# Reshaping a nanobody against S-ribosylhomocysteine lyase

The target, S-ribosylhomocysteine lyase from *Aliarcobacter butzleri*: MPLLDSFRVDHTIMPAPAVRVAKVMQTPKGDDITVFDLRFCVPNKSMMSEKGTHTLEHLFAGFIRNHLNSPTVEIIDVSPMGCRTGFYMSLIGTPSEQEVAVAWKKAMEDVLKVENQSDIPELNLYQCGTCAMHSLDEAKDIARDILKSQIGVMSNKELYLSEEKLKSLGN

The starting nanobody: QVQLVESGGGLVQAGGSLRLSCAASGFTFSLWSMYWYRQAPGKEREWVAAIHGRTGKGEYADSVKGRFTISRDNAKNTVYLQMNSLKPEDTAVYYCYVPTEDSYWGQGTQVTVSA

Computed backbone of the complex, before any changes:
């Protein structure tokens, strides 16, 4: 089993909220692809609610596109992590972590402006796999929590587990 | 206070060259992508070039690719647009732009390319 990049970082020292470059690659035709870790919660300390995360998935993906897409940046996907401590965002381009943090902040402000649960996009049996699993109030709670502090930047160099530690964990 | 000040515009004959500068202040210049846009009379403002904040890589609109080069000098907090092989259709006011929290535009510099 290959050791994925996410398993090379030490989750016990990750800050939140914070932006991390999780992966960089270039396509054969020269387009740059960047994957960002948008860490919402300190791992193993707290997690986002189930309904709040699902509603945020519907809102956040659109809102962050409004603030980060540009002639040189195209968001491919924004998906919640299975652990519900953050989102991964994949995009074409190389925006800085600060640019991503600002777009993320603006998207959280947009979440707070949504007035009614009926305003959640794609909330129906056709466009959502579990349309009953939503809560605008819980999504807003998550957004408020993010906005309580400045979104930081975290560096892989400071987070990567040592070779010795990886071996001690069976890698 | 964010400030962006463009300079280097002027009148030039087709086939000629100009170098635009944008002096920036009031933010951490090296952390931000910088953009050039232009607006011709009666047209919408259009993107011309960008220099990426993380990598320093330049990207260009198709209409200028191969003719224009964007660069930055982080020590001088300045972004440049080297414009070569200019055409009359390049005539426009050129604007420097940074997408900080409040998004800032410069006041623009006029480029006029005569036939």
């Amino acid at each position: 089993m290959p050791l994925l990049d996410s398993f090379r970082v030490d989750h016990t020292i990750m800050p939140a909220p914070a932006v991390r470059v999780a992966k960089v690659m270039q396509t054969p035709k020269g387009d740059d692809i960047t994957v960002f870790d948008l860490r919402f919660c300190v791992p193993n300390k707290s997690m986002m609610s189930e309904k709040g995360t699902h509603t945020l998935e519907h809102l956040f993906a659109g809102f962050i596109r409004n603030h980060l897409n540009s002639p040189t940046v195209e968001i491919i996907d924004v998906s919640p992590m299975g652990c519900r401590t953050g989102f991964y965002m994949s995009l074409i381009g190389t925006p800085s972590e600060q640019e991503v943090a600002v777009a993320w902040k603006k998207a959280m402000e947009d979440v707070l402006k949504v007035e009614n649960q009926s305003d959640i996009p794609e909330l129906n049996l056709y466009q959502c796999g579990t349309c009953a699993m939503h809560s605008l109030d819980e999504a807003k709670d998550i957004a408020r929590d993010i906005l309580k502090s400045q979104i930081g930047v975290m560096s892989n160099k400071e987070l990567y587990l040592s070779e010795e530690k990886l071996k001690s964990l069976g890698n | 206070q964010v400030q962006l000040v463009e300079s280097g515009g002027g009148l030039v004959q087709a086939g000629g060259s100009l170098r635009l500068s944008c002096a920036a202040s009031g933010f951490t210049f090296s952390l931000w992508s910088m953009y050039w846009y232009r607006q011709a009379p009666g047209k919408e403002r259009e993107w011309v070039a960008a220099i990426h904040g993380r990598t320093g890589k330049g990207e260009y609109a198709d209409s200028v690719k191969g003719r224009f080069t964007i660069s930055r000098d982080n020590a001088k907090n300045t972004v440049y647009l080297q414009m070569n092989s200019l055409k009359p259709e390049d005539t426009a006011v050129y604007y420097c732009y940074v997408p900080t929290e409040d998004s800032y535009w410069g006041q623009g510099t006029q480029v006029t390319v005569s036939a």

The site spans the target's helical face around Glu99, Val102 and Lys105, loops bearing Thr72, Thr94 and Ser96, and a strand carrying Asp32. Initially, CDR1 meets Ser96 and the helix, CDR2 reaches Thr94 and Asp32, and CDR3 touches Lys105 and Lys106.

All structures and binding effects here are computed, not measured. Numbering is sequential along each chain, not by an antibody scheme. Each step changes residues of the parent, the best nanobody so far, and the contact partners named belong to the target.

## Step 1

Gly53→Thr with Glu59→Thr scores far below the parent, leaving no reliable pose. Both lie in CDR2, where Gly53 grazed Thr94, Ser96 and Glu99, and Glu59 rested on Thr72. A branched residue at 53 may crowd the interface.

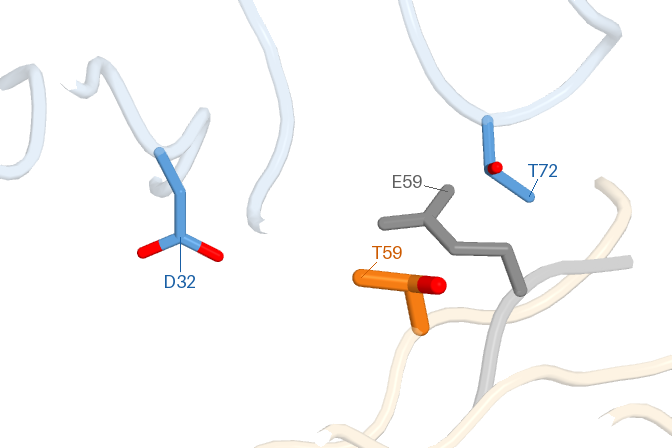
Glu59→Thr near target Asp32 and Thr72, with the old side chain gray, the new orange and target residues blue. Each close-up shows one of several predicted models, with close polar atoms joined by dashes; the discussion ignores those that don't recur across predictions.

## Step 2

With Leu31→Ser, His52→Gln and Arg54→Ser, the modelled interface deteriorates sharply and no convincing pose remains. His52 had hydrogen-bonded to Thr94, Arg54 to Thr34, and Leu31's backbone to Ser96. The three effects cannot be separated.

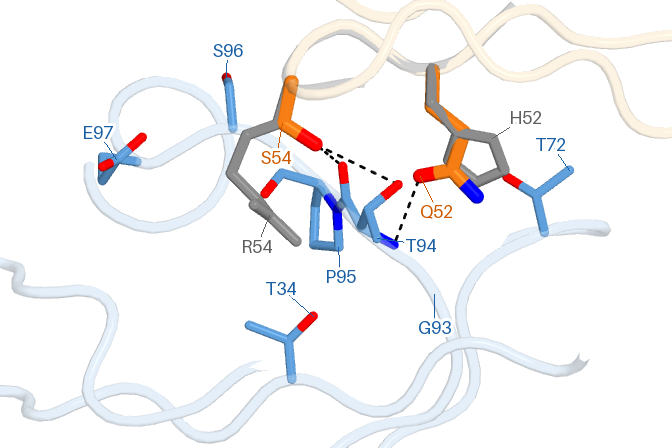
Arg54→Ser and His52→Gln near target Thr34, Thr72 and Thr94.

## Step 3

Trp32→Phe with Ser103→Glu comes out ahead in the prediction and becomes the parent. The smaller CDR1 ring still covers Gln98, Glu99 and Val102, and Leu31 now reaches Gln98, perhaps reflecting a snugger fit. Ser103 skimmed Lys106, whereas its replacement has no stable partner. Tyr35 loses its bond to Thr72.

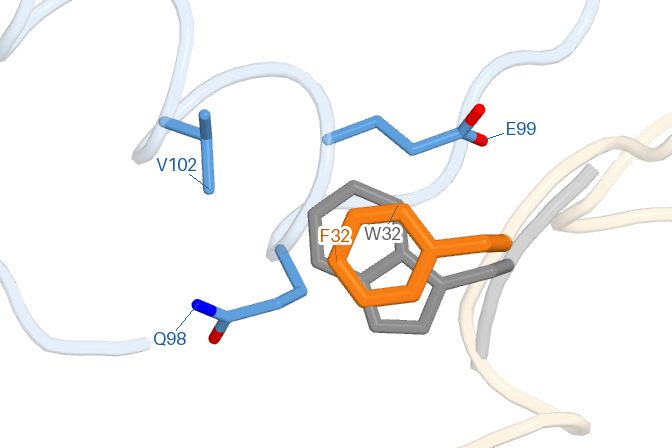
Trp32→Phe against target Gln98, Glu99 and Val102.

## Step 4

Leu31→Ile, Tyr35→Leu and Thr100→Pro together rank lower. Ile31 keeps leucine's contacts, Leu35 trades a Ser70 hydrogen bond for packing on Pro71, and Pro100 adds packing against the helix. However, Glu101 loses its salt bridge to Lys105 and Lys57 its bond to Gly30, which may outweigh the added packing.

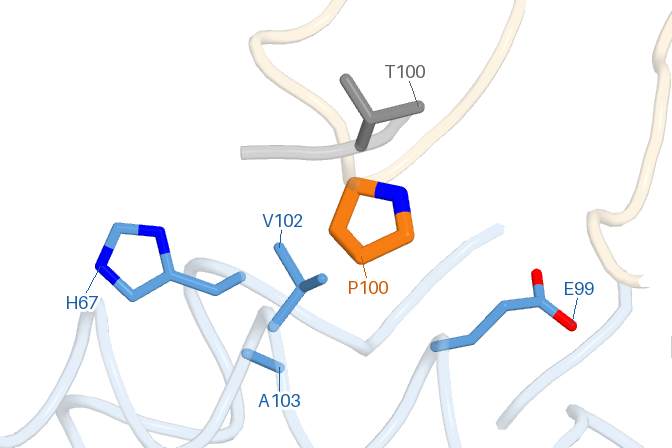
Thr100→Pro near target Glu99, Val102 and Ala103, with the old binder laid onto the new pose.

## Step 5

Gly53→Ala with Pro99→Lys is predicted to boost binding, and both are kept. Ala53, like glycine, only brushes the target. In CDR3, Pro99 had no lasting contact, but the long lysine lies against His67 and hydrogen-bonds to its backbone. That plausibly offsets the loss of Thr100's bond to Lys106.

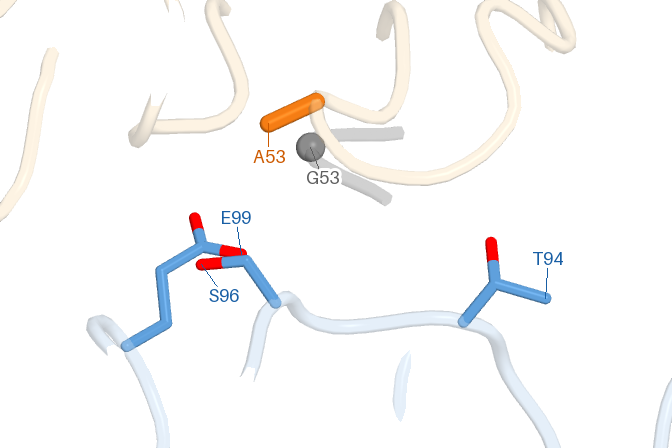
Gly53→Ala beside target Thr94, Ser96 and Glu99.

## Step 6

Leu31→Arg, Phe32→Glu, Ser33→Arg and Arg54→Thr rank far lower, with no dependable pose. Ser33 had hydrogen-bonded to Glu99 through both backbone and side chain, an arrangement arginine may be too large for. Replacing Phe32 with an acid next to Glu99 could also hurt.

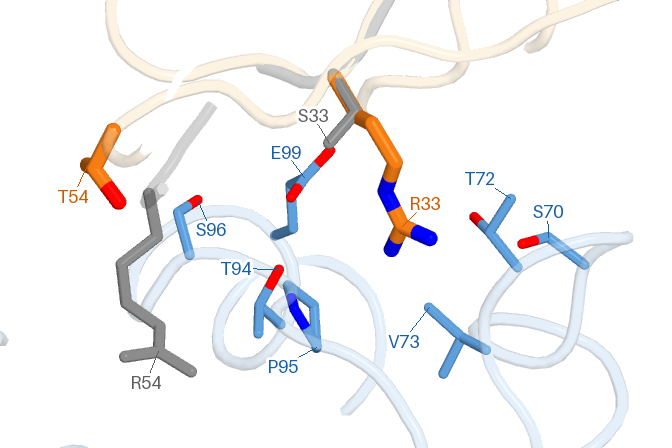
Arg54→Thr and Ser33→Arg overlaid on the parent's pose, near target Thr94 and Glu99.

## Step 7

The modelled interface improves with Leu31→Ser, His52→Ser, Arg54→Gly and Lys57→Arg, giving a new parent. Ser52 gives up histidine's packing on Thr72 but bonds to both the backbone and side chain of Thr94. Gly54 sheds arginine's contacts and forms a backbone-to-backbone bond with Thr94, so smaller residues seem to let CDR2 settle against this loop. Arg57 retains the Asp32 salt bridge, though not the Gly30 bond, and Ser31 keeps leucine's contacts.

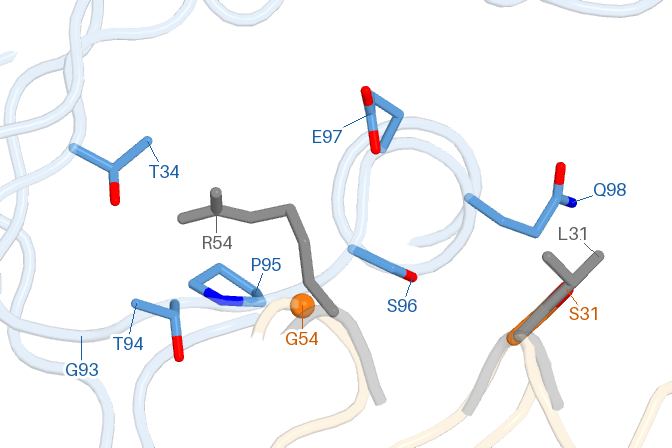
Arg54→Gly and Leu31→Ser along target Thr94, Ser96 and Gln98.

## Step 8

Ser31→Pro, Phe32→Leu, Gly54→Leu and Thr55→Val are predicted to diminish binding. Pro31 preserves its contacts, but Leu32 touches only Glu99. Leu54 packs on Val21, Thr94 and Pro95, while positions 54 and 55 both lose hydrogen bonds to Thr94, as does Ser52 with that residue's backbone. Hydrophobic contact appears a poor substitute here.

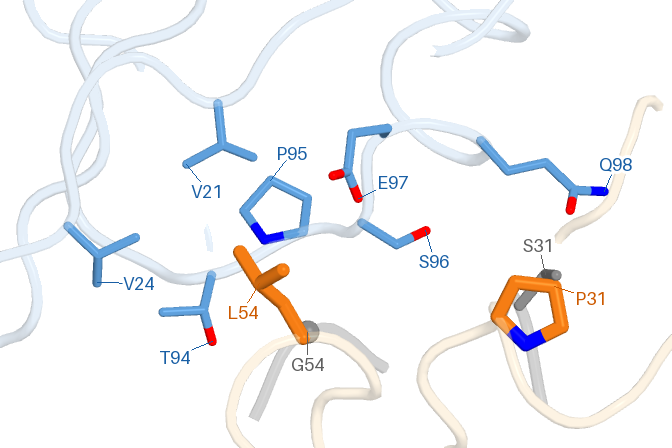
Gly54→Leu and Ser31→Pro near target Val21, Thr94 and Ser96.

## Step 9

Phe32→His, Ser33→Lys, Ser52→Phe and Arg57→Ser come out far behind in the prediction, without a credible pose. Two hydrogen-bonding serines, facing Glu99 and Thr94, become bulky, and the charge paired with Asp32 disappears. Any of these could be responsible.

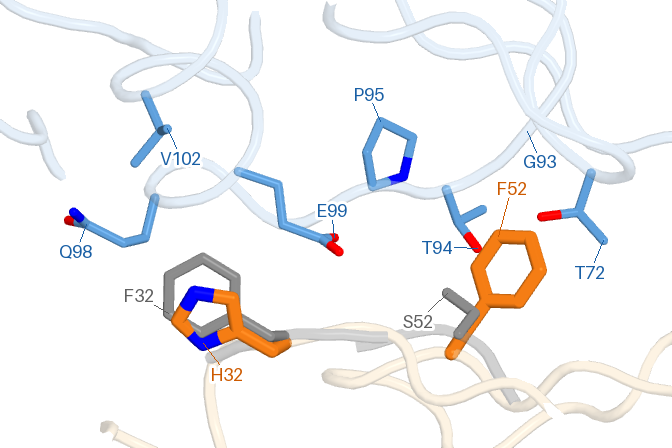
Phe32→His and Ser52→Phe overlaid on the parent's pose, near target Thr94, Glu99 and Val102.

## Step 10

Arg57→Lys, Lys99→Pro and Glu103→Ser, all returns to starting residues, score far below the parent. Lys57 still pairs with Asp32 and Ser103 skims Lys106 again, but Pro99 cannot hold His67. Gly54 and Thr55 also lose their bonds to Thr94, suggesting that the effects spread across the interface.

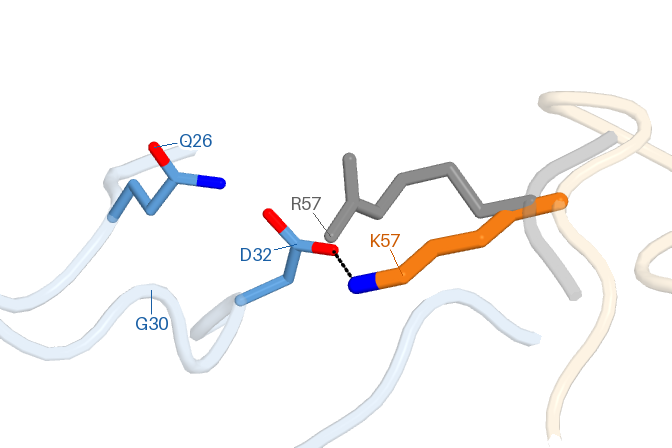
Arg57→Lys near target Gln26, Gly30 and Asp32.

## Step 11

Ser31→Ile, Ser33→Arg and Gly54→Asp greatly diminish predicted binding, and no pose is trustworthy. Isoleucine kept position 31's contacts in step 4, so suspicion falls on the larger residues facing Glu99 and Thr94.

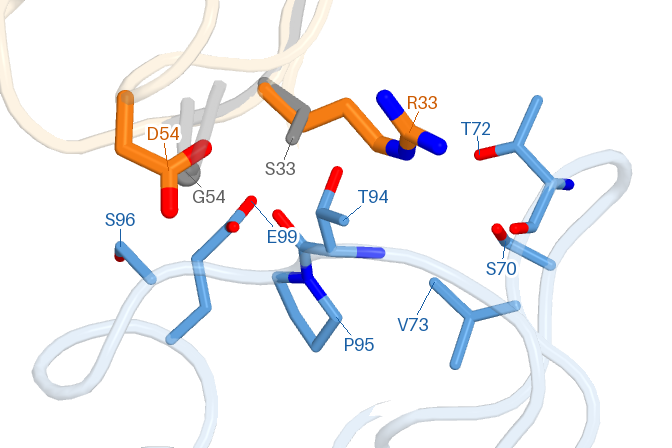
Gly54→Asp and Ser33→Arg overlaid on the parent's pose, near target Thr94 and Glu99.

## Step 12

Phe32→Met with Ser33→Glu ranks far lower and yields no reliable pose. The ring covering the helix is gone, and a carboxylate replaces the hydroxyl that bonded to Glu99, probably inviting repulsion.

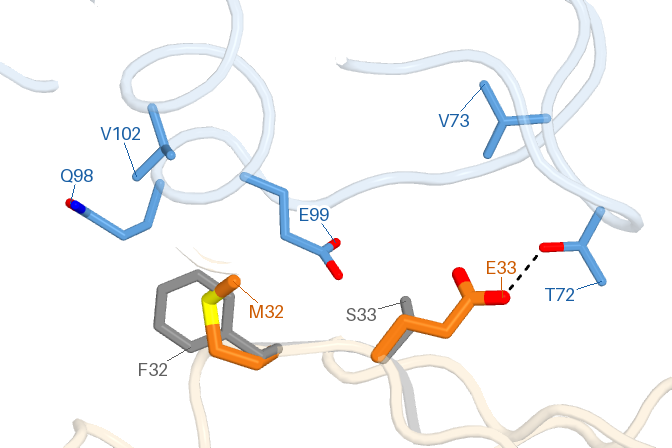
Ser33→Glu and Phe32→Met near target Gln98, Glu99 and Val102.

## Step 13

Ser31→Asn with Gly54→His comes out behind in the prediction. Asn31 maintains the Ser96 and Gln98 contacts. His54 leans on Thr94 without glycine's backbone bond, and Thr55 loses its bond too, making position 54 the likelier cause.

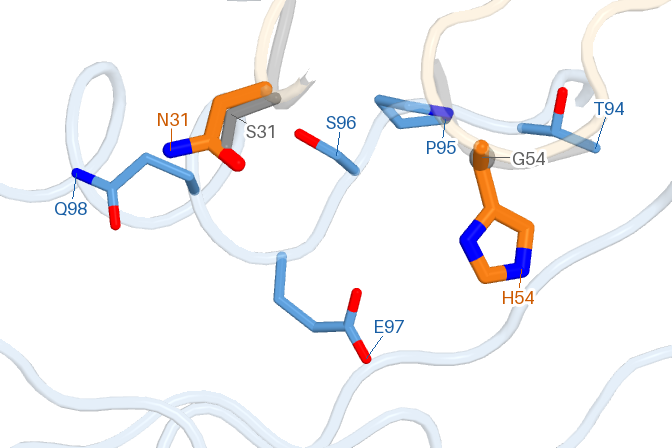
Ser31→Asn and Gly54→His beside target Thr94, Ser96 and Gln98.

## Step 14

Phe32→Trp with Ser33→His scores far below the parent, with no convincing pose. Tryptophan fitted in the starting design, which points toward histidine disrupting Ser33's close pairing with Glu99.

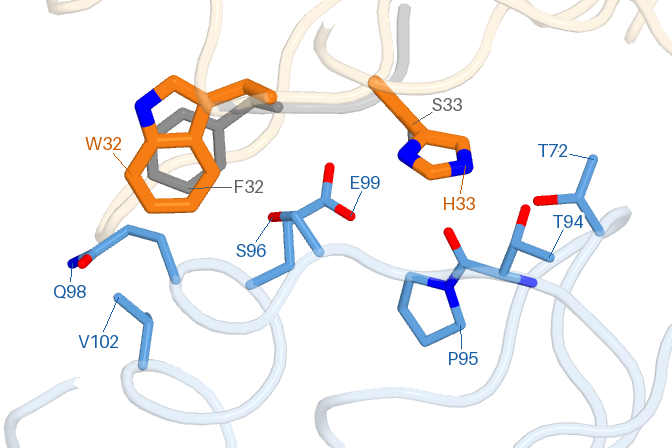
Ser33→His and Phe32→Trp near target Ser96, Glu99 and Val102.

## Step 15

Ser31→Asn, Tyr35→Leu and Gly58→Ala rank higher and are carried forward. Asn31 keeps serine's contacts, Leu35 exchanges Ser70 for a nonpolar contact with Pro71, and position 58 still has no steady partner. Arg57 adds packing on Asp32 and a bond to Gly30's backbone, while Ser52 now packs on Thr94. Asn31 and Leu35 each appeared in lower-ranked variants, so their value may depend on the accompanying changes.

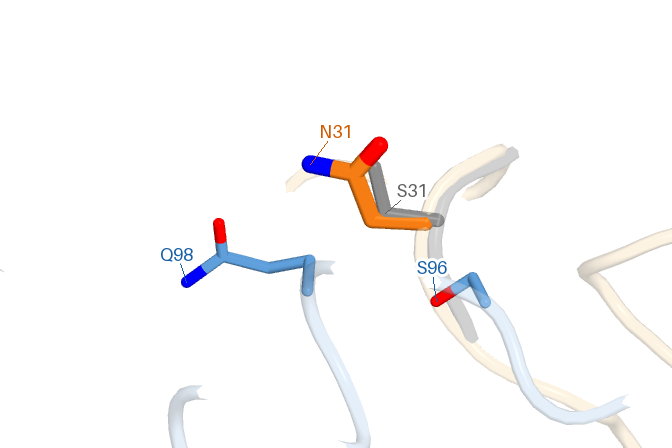
Ser31→Asn beside target Ser96 and Gln98.

## Step 16

The modelled interface deteriorates badly with Ser33→Tyr and Ala50→Asn, leaving no dependable pose. Ser33 bonded to Glu99, and Ala50 in CDR2 just grazed Thr72. Both replacements may need more room than exists.

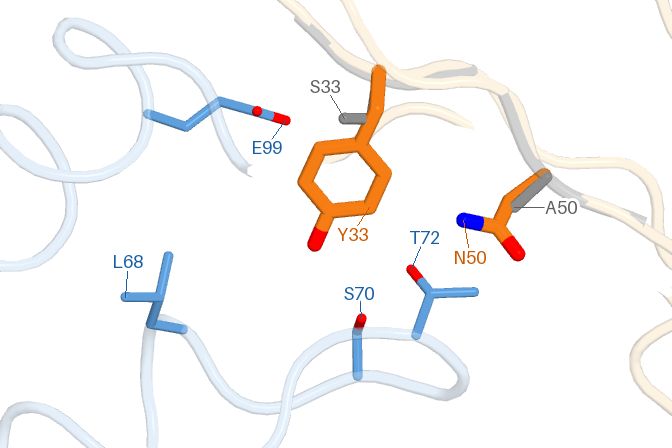
Ser33→Tyr and Ala50→Asn overlaid on the parent's pose, near target Thr72 and Glu99.

## Step 17

Asn31→Phe, Thr55→Ser and Arg57→Asp come out far behind in the prediction, without a credible pose. Position 31 gains bulk near Gln98, and position 55 loses a methyl beside Thr94. The likeliest problem is turning the Asp32 salt bridge into a meeting of two acids.

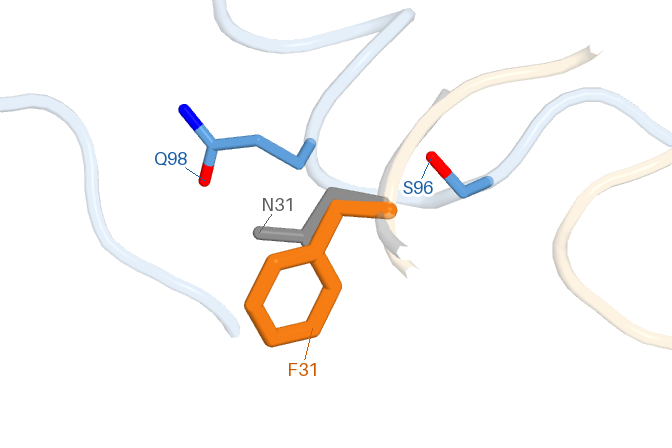
Asn31→Phe overlaid on the parent's pose, near target Ser96 and Gln98.

## What this target wants

The best design comes from step 15 and ranks far above the start, with a confidently predicted interface: QVQLVESGGGLVQAGGSLRLSCAASGFTFSNFSMLWYRQAPGKEREWVAAISAGTGRAEYADSVKGRFTISRDNAKNTVYLQMNSLKPEDTAVYYCYVKTEDEYWGQGTQVTVSA

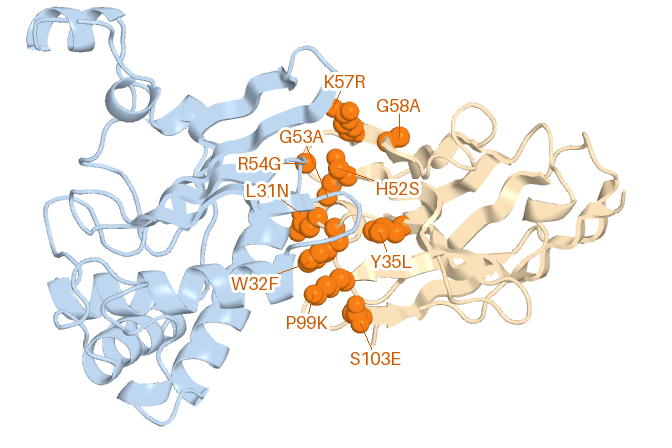
The final complex, target pale blue and nanobody pale orange, with side chains that differ from the start as orange spheres.

In CDR1, the predictions favor Ser33 hydrogen-bonding to target Glu99, with Phe32 lying over Glu99 and Val102. Position 31 binds target Ser96 through its backbone and accepts several side chains. In CDR2, they favor small residues: Ser52, Gly54 and Thr55 all hydrogen-bond to target Thr94. A positive residue at 57 suits target Asp32.

In CDR3, Lys99 reaches target His67 and Glu101 pairs with target Lys105. The nanobody's Leu35, Trp47 and Glu59 cover the target's Pro71–Thr72 loop.

The predictions argue against enlarging Ser33, since every such variant lost its pose, although each carried other changes too. They also disfavor placing acids opposite target Asp32 or Glu99, and trading the Thr94 hydrogen bonds for bulkier packing.